Engineer: The site on this OmpA family protein from a Nitrospinota bacterium mixes acidic and basic side chains with hydrophobic ones. How does a nanobody suit all three kinds of surface?

The target is: MTVAGNNIIKQVFELLHQFNYDVKIEGHTDNAPIRTERFPSNWELSAARAAEVARELVEAGFPPTQLSIEGFAQYRPKVPNDSPQARATNRRIEIVYQRGSVRKHMVDVLRRNNR

The starting nanobody is: EVQLLESGGGLVQAGDSLRLSCAASGRTFSIFLVGWFRQAPGKEREFVAAITLLSGRTYYADSVKGRFTISRDNAKNTVYLQMNSLKPEDTAIYYCAANSAFTPEEVFREDTYDYWGQGTQVTVSS

In silico complex, binder last:
Amino acid sequence: MTVAGNNIIKQVFELLHQFNYDVKIEGHTDNAPIRTERFPSNWELSAARAAEVARELVEAGFPPTQLSIEGFAQYRPKVPNDSPQARATNRRIEIVYQRGSVRKHMVDVLRRNNR
Amino acid sequence: EVQLLESGGGLVQAGDSLRLSCAASGRTFSIFLVGWFRQAPGKEREFVAAITLLSGRTYYADSVKGRFTISRDNAKNTVYLQMNSLKPEDTAIYYCAANSAFTPEEVFREDTYDYWGQGTQVTVSS
Repeated sequence: MTVAGNNIIKQVFELLHQFNYDVKIEGHTDNAPIRTERFPSNWELSAARAAEVARELVEAGFPPTQLSIEGFAQYRPKVPNDSPQARATNRRIEIVYQRGSVRKHMVDVLRRNNR
Repeated sequence: EVQLLESGGGLVQAGDSLRLSCAASGRTFSIFLVGWFRQAPGKEREFVAAITLLSGRTYYADSVKGRFTISRDNAKNTVYLQMNSLKPEDTAIYYCAANSAFTPEEVFREDTYDYWGQGTQVTVSS
């Protein structure tokens, strides 16, 4: 049994069969500082890592109109950054499924409240 | 936590083939890149090959292109390195490595891989 690549691919195909799920790819870093020309901070790094997974999903056949990415830098740790193992756990991609494309704009919220 | 276990090493003659396996266990749903590195006696560890787990994109060191093939069996949670036309200079400890997040530039750099196996010895006699 493989969970890594096969589980992700299977979940993506299940979402395609349902038609109303959007997929969000969330990138995370540990708390180690970074500053390079390519990545001035963990914001850019986490976003770039999420983008790479999005590109991989598109190459594997997922519809790009149902993908989005987010970078969270070091500010959403899964566990405290207090060991090498914990930091490795925090360096991660999370793939989130959202039921339906329900888009609520500020205008729509204000109109509802003024009914 | 991800654990990686290499197998398939051994002693062979030049020109022979070997297939290495890297079996992953633990939180394997969180890894997206698996690579192979090798370290010959007295040398620094060097990149050999890598495969992305979602799309199957492959990367190879120039020294192994055309001779080595990396592949995956996601159902078995295993990555393989098929090594053909082995040479004495391929003698090394071979390490499987993985990470949860990467950019294409990070594929070749050992310091970007978060999880490492213990290694398997490959010895190619002349």

Analyst: Every structure and outcome here is computed, not measured. Numbering runs sequentially along each chain, not by an antibody scheme, and all changes are in the binder.

Engineer: In CDR2, S55 rests against target E56 and E59, hydrogen bonding to E56 through both side chain and backbone. What does S55->A do?

Analyst: It is level by the score, so the start remains the working design. Alanine keeps the backbone bond and the packing, which suggests the hydroxyl adds little.

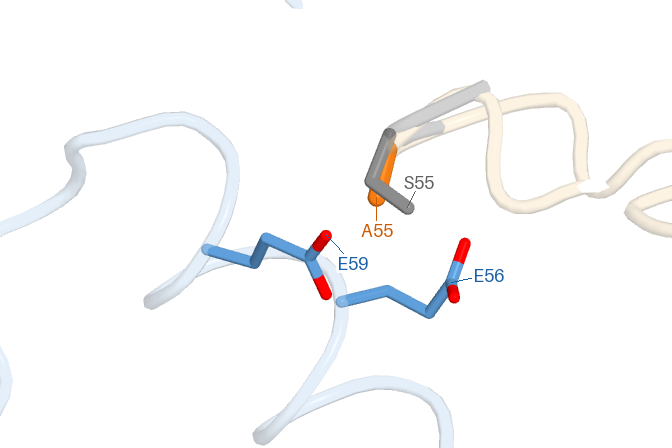
S55->A is shown with target E56 and E59, with the old side chain gray, the new one orange and target residues blue. Dashes in these pictures mark polar contacts in a single prediction; the text counts only contacts that most of the models share.

Engineer: In CDR3, F102 lies against target E52, and E105 forms a salt bridge with target R38. What about F102->W + E105->G?

Analyst: That mutant underperforms in silico. The pose shifts, tryptophan also reaches target E56, and glycine holds no steady contact. The bulkier ring or a looser loop could be responsible.

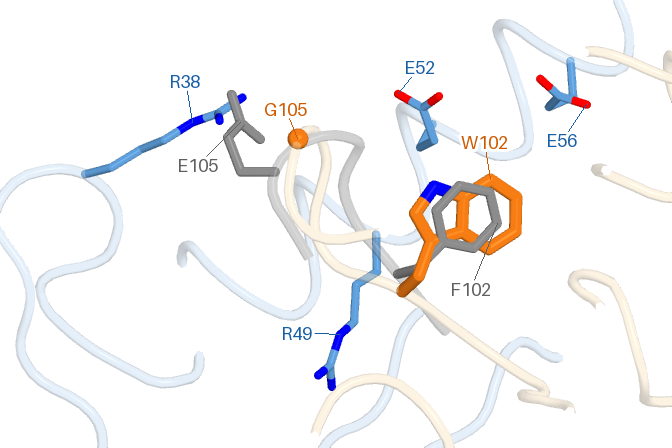
F102->W + E105->G is shown with target R38, R49, E52 and E56.

Engineer: And L53->I + E105->L + E106->R? L53 grazes target A4 and G5, while the glutamates pair with target R38 and R49.

Analyst: It is expected to be a far weaker binder, and no reliable pose emerges. Putting arginine where a glutamate faces target R49 plausibly causes repulsion, but that change isn't isolated.

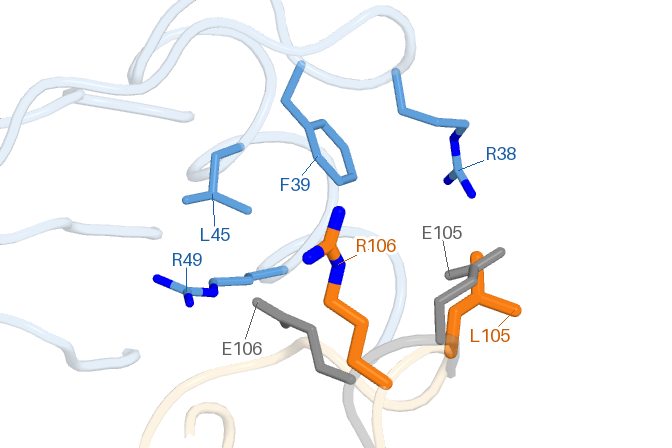
E105->L + E106->R is overlaid on the earlier pose beside target R38, F39, L45 and R49.

Engineer: G56 brushes target E56, T103 nestles against target F39, A48 and R49, and D114 touches target A88 and pairs with R91. How does G56->D + T103->P + D114->E fare?

Analyst: It is far inferior by the score, with no trustworthy placement. Aspartate might repel target E56, proline might distort CDR3, or the longer glutamate might misplace its charge.

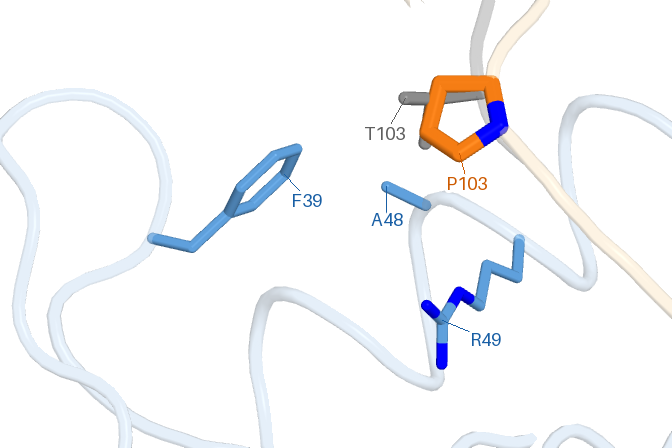
T103->P is overlaid on the earlier pose beside target F39, A48 and R49.

Engineer: A101 sits against target R49, R92 and I93. What happens with A101->I?

Analyst: It is predicted to destabilize the complex. Isoleucine touches target R49, R91 and R92, the pose moves, and binder F32 loses target I93 and I95. The branched side chain probably needs more room than this spot offers.

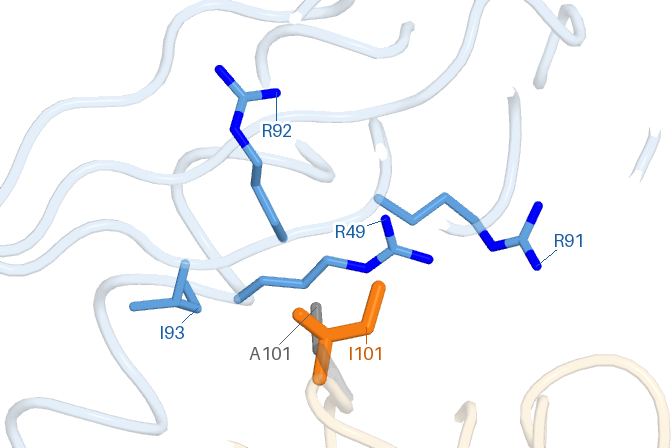
A101->I is shown with target R49, R91, R92 and I93.

Engineer: Consider F32->A + F102->M. These replace the CDR1 ring on target I93 and I95 and the CDR3 ring on target E52.

Analyst: The pair is expected to hurt badly, and the binder's position becomes uncertain. Alanine offers much less hydrophobic surface, and methionine is more flexible than a ring, so either could contribute.

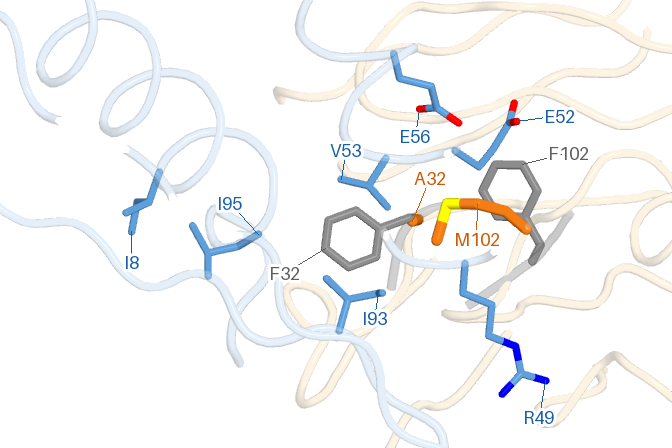
F32->A + F102->M is shown with target I8, R49, E52, V53, E56, I93 and I95.

Engineer: F29 in CDR1 just reaches target I8, and Y115 in CDR3 leans on target A88. What of F29->L + Y115->G?

Analyst: It ties in silico and isn't kept. Leucine settles against target N7 and I8, binder F32 gains target V53, and glycine loses the A88 contact. Gains and losses may cancel.

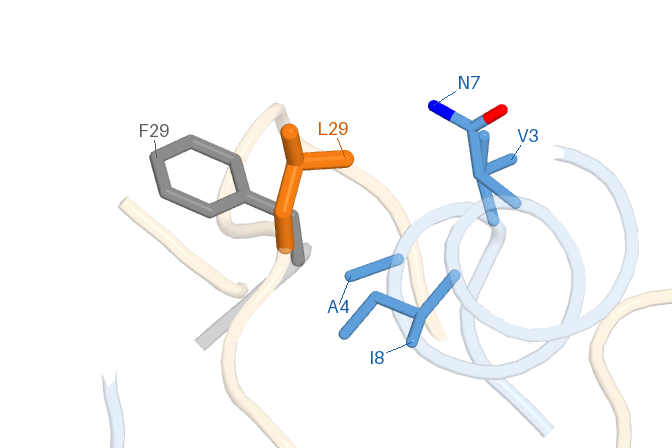
F29->L is shown with target V3, A4, N7 and I8.

Engineer: R57 in CDR2 forms salt bridges with target E52, E56 and E59, though it lies near target R55. What about R57->Y + Y115->I, which also replaces the tyrosine on target A88?

Analyst: This mutant underperforms heavily in silico. Y57 only skims target E56, and I115 has no steady partner. Losing the positive charge over an acidic patch is the likelier cause, since Y115 is dispensable in the previous mutant.

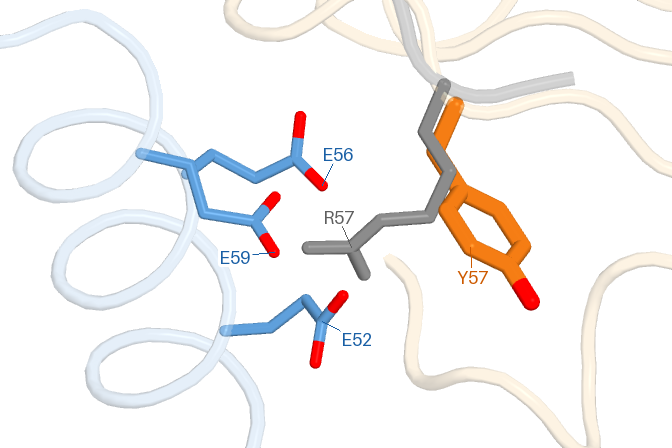
R57->Y is shown with target E52, E56 and E59.

Engineer: Take T28->S + L54->I + S55->A. T28 has no steady contact, L54 touches target I8, I9, E56 and L57, and S55 bonds to target E56.

Analyst: It is superior by the score and becomes the working design. In a shifted pose, I54 keeps target E56 and L57, A55 keeps the backbone bond, and S28 stays free. The contacts don't explain the gain, and S55->A alone is neutral.

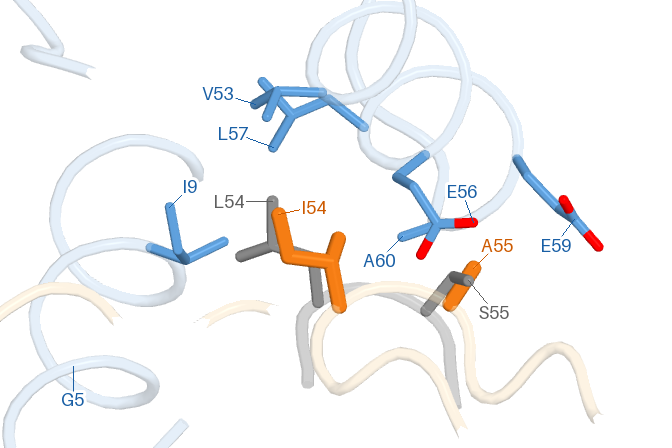
L54->I + S55->A is shown with target G5, I9, V53, E56, L57, E59 and A60.

Engineer: S30 in CDR1 has no lasting contact with the target. Does S30->G matter?

Analyst: Predicted binding is about the same, so serine stays. Glycine finds no partner either, and a new contact between framework N77 and target A4 apparently adds little.

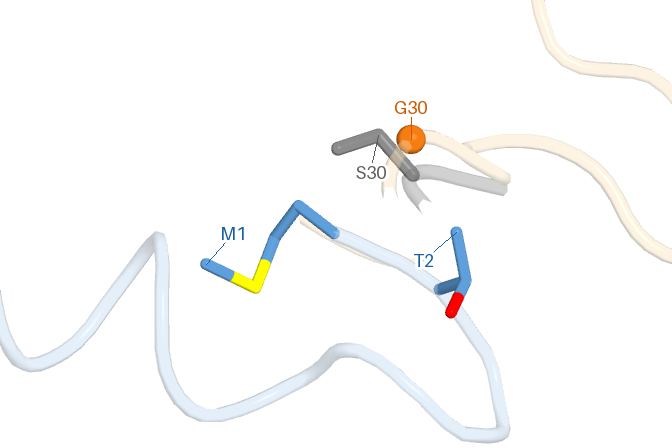
S30->G is shown with target M1 and T2.

Engineer: And I31->W + T52->D + L53->F? I31 has no steady partner, T52 hydrogen bonds to target E56, and L53 now grazes target N6.

Analyst: It is predicted to destabilize the complex severely, leaving no dependable pose. Aspartate beside target E56 could turn a hydrogen bond into repulsion, though the added rings may also crowd the interface.

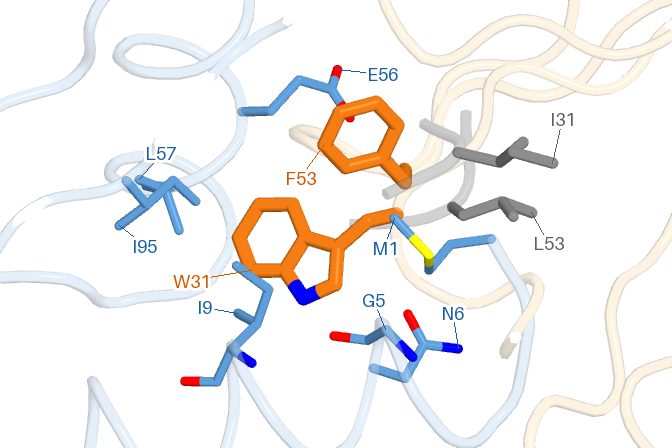
I31->W + L53->F is overlaid on the earlier pose beside target M1, G5, N6, I9, E56, L57 and I95.

Engineer: What about I31->M, at that same unengaged CDR1 position?

Analyst: It makes no real difference by the score and isn't adopted. Methionine also lacks a steady contact, which is probably why.

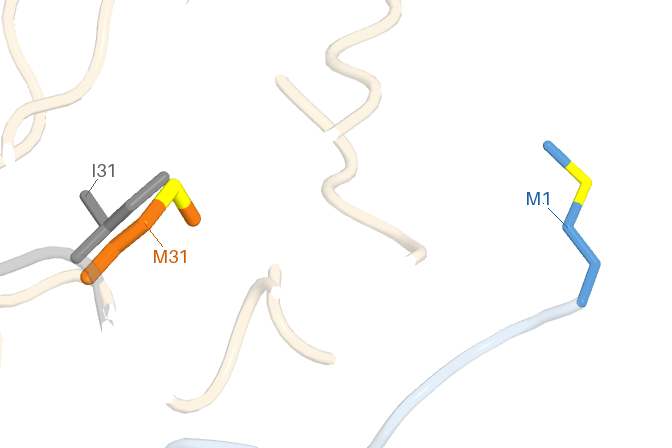
I31->M is shown with target M1.

Engineer: A55 lies against target E56 and E59, with its backbone bonded to E56. How does A55->R do?

Analyst: The mutant is expected to be a weaker binder. Arginine makes the same contacts and gains no salt bridge despite the nearby acids. The contacts offer no explanation, though confining a long side chain may carry a cost.

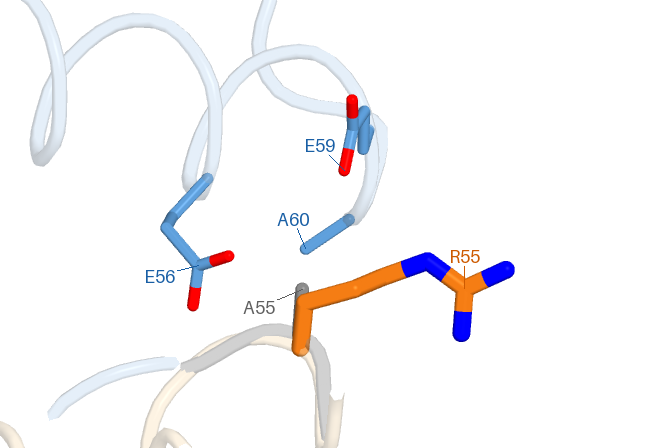
A55->R is shown with target E56, E59 and A60.

Engineer: What of I31->A + S100->R + T103->P? I31 is free, S100 in CDR3 bonds to the backbone of target R91, and T103 meets target F39, A48 and R49.

Analyst: By the score it is far inferior. The pose shifts, and R100 makes a backbone bond with target I93 but approaches the positive target K78. Proline loses the threonine's contacts, and binder E106 loses target R49. Both mutants containing P103 fare very poorly, which casts suspicion on it without isolating it.

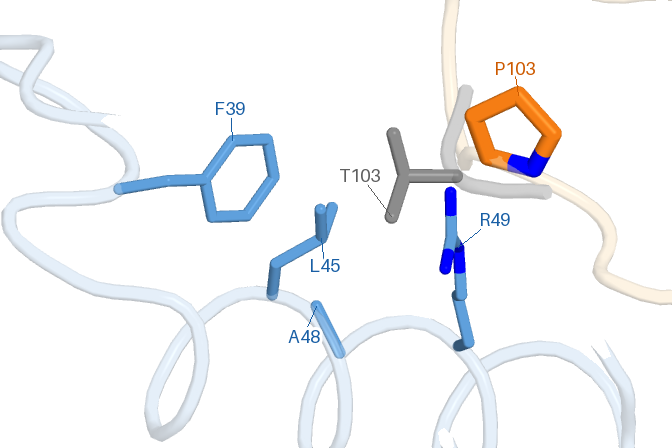
T103->P is shown with target F39, L45, A48 and R49.

Engineer: E105 pairs with target R38. What does E105->Y do?

Analyst: The predicted result is a draw, so glutamate stays. Tyrosine lies against target R38 and F39, and that packing may compensate for the salt bridge.

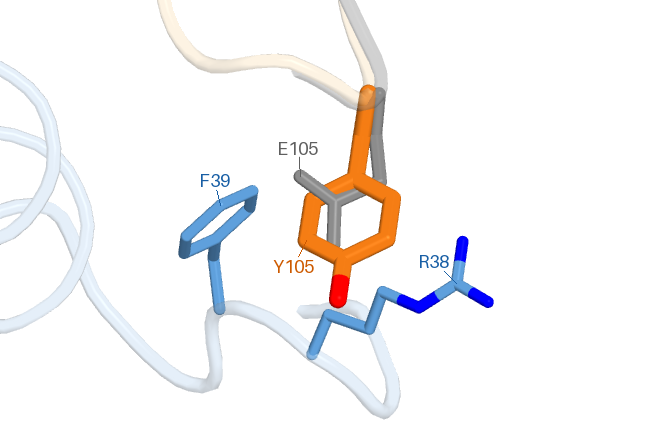
E105->Y is shown with target R38 and F39.

Engineer: In the working design, F32 rests on target I93. And F32->L?

Analyst: It is predicted to stabilize the complex and is carried forward. Leucine retains target I93, so the contacts don't say why. A smaller hydrophobic side chain may fit this aliphatic surface more comfortably.

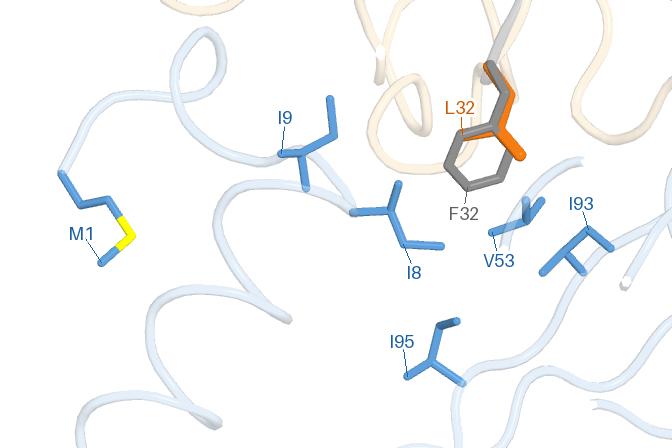
F32->L is shown with target M1, I8, I9, V53, I93 and I95.

Engineer: I31 still has no steady partner, and P104 in CDR3 sits on target E52. What about I31->M + P104->V?

Analyst: It outperforms the working design in silico and replaces it. M31 makes a backbone hydrogen bond to target N6, valine only brushes target E52, and binder R57 loses its bridges to target E52 and E56. Replacing proline may relax CDR3. I31->M alone is neutral, but that is with F32 as its neighbour, so neither change can claim the gain.

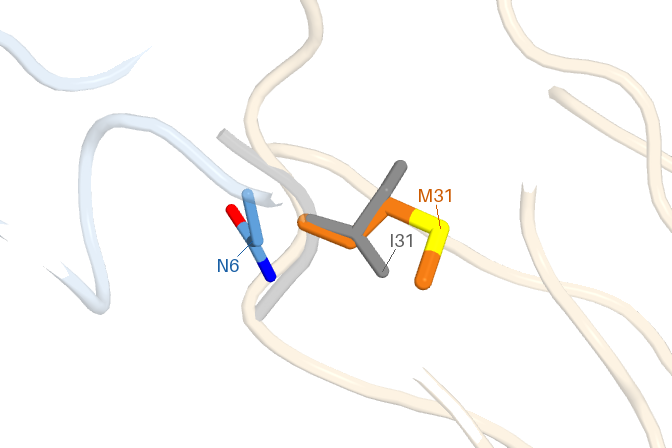
I31->M is shown with target N6.

Engineer: R27 in CDR1 skims target A4, F102 lies on target E52, and D114 touches target A88 and pairs with R91. How does R27->T + F102->L + D114->S fare?

Analyst: It is expected to hurt greatly. T27 has no steady contact, L102 only grazes target R49 and E52, and S114 hydrogen bonds to target R91. Thinner packing and the lost charge pair probably outweigh a restored bridge from binder R57 to target E56.

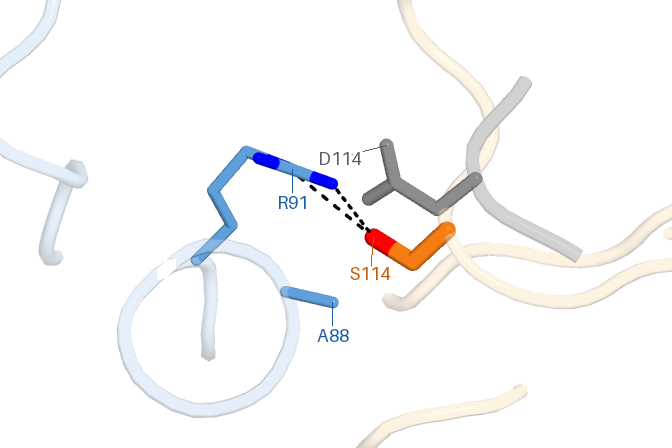
D114->S is shown with target A88 and R91.

Engineer: Which design comes out best overall?

Analyst: The one carrying T28->S + I31->M + F32->L + L54->I + S55->A + P104->V. It is far superior to the start by the score, and its interface is confidently predicted.

Its sequence is: EVQLLESGGGLVQAGDSLRLSCAASGRSFSMLLVGWFRQAPGKEREFVAAITLIAGRTYYADSVKGRFTISRDNAKNTVYLQMNSLKPEDTAIYYCAANSAFTVEEVFREDTYDYWGQGTQVTVSS

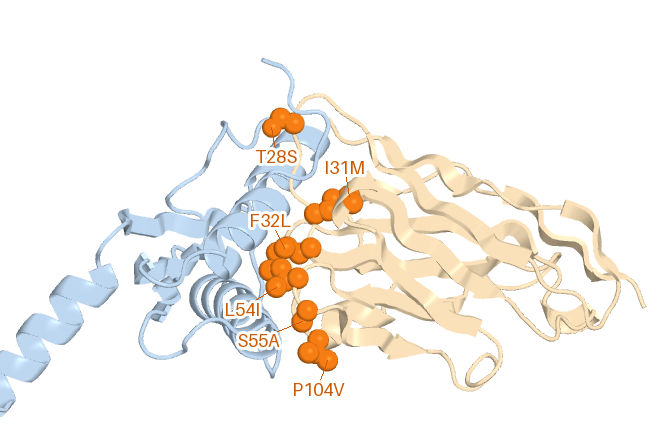
The whole final complex is shown with the target pale blue, the binder pale orange and side chains that differ from the start as orange spheres.

Engineer: So what does this target want from a binder?

Analyst: The predictions favor medium-sized aliphatic side chains on its hydrophobic surface, with L32 on target I8 and I93, and I54 on target V12 and L57. CDR1 adds hydrogen bonds to target N6 and N7. Along the acidic helix face, they favor T52 and the backbone of a small residue at 55 bonding to target E56, with R57 pairing with target E59.

In CDR3, they favor a small A101, a phenyl ring at 102, T103 against target F39, A48 and R49, and acidic E106 and D114 facing target R49 and R91. Binder position 105 accepts glutamate or tyrosine.

They argue against isoleucine at binder position 101 and arginine at 55. Less certainly, because these come in combinations, they also disfavor proline at 103, alanine at 32, removing the charge at 57, and placing like charges opposite target E56 or R49.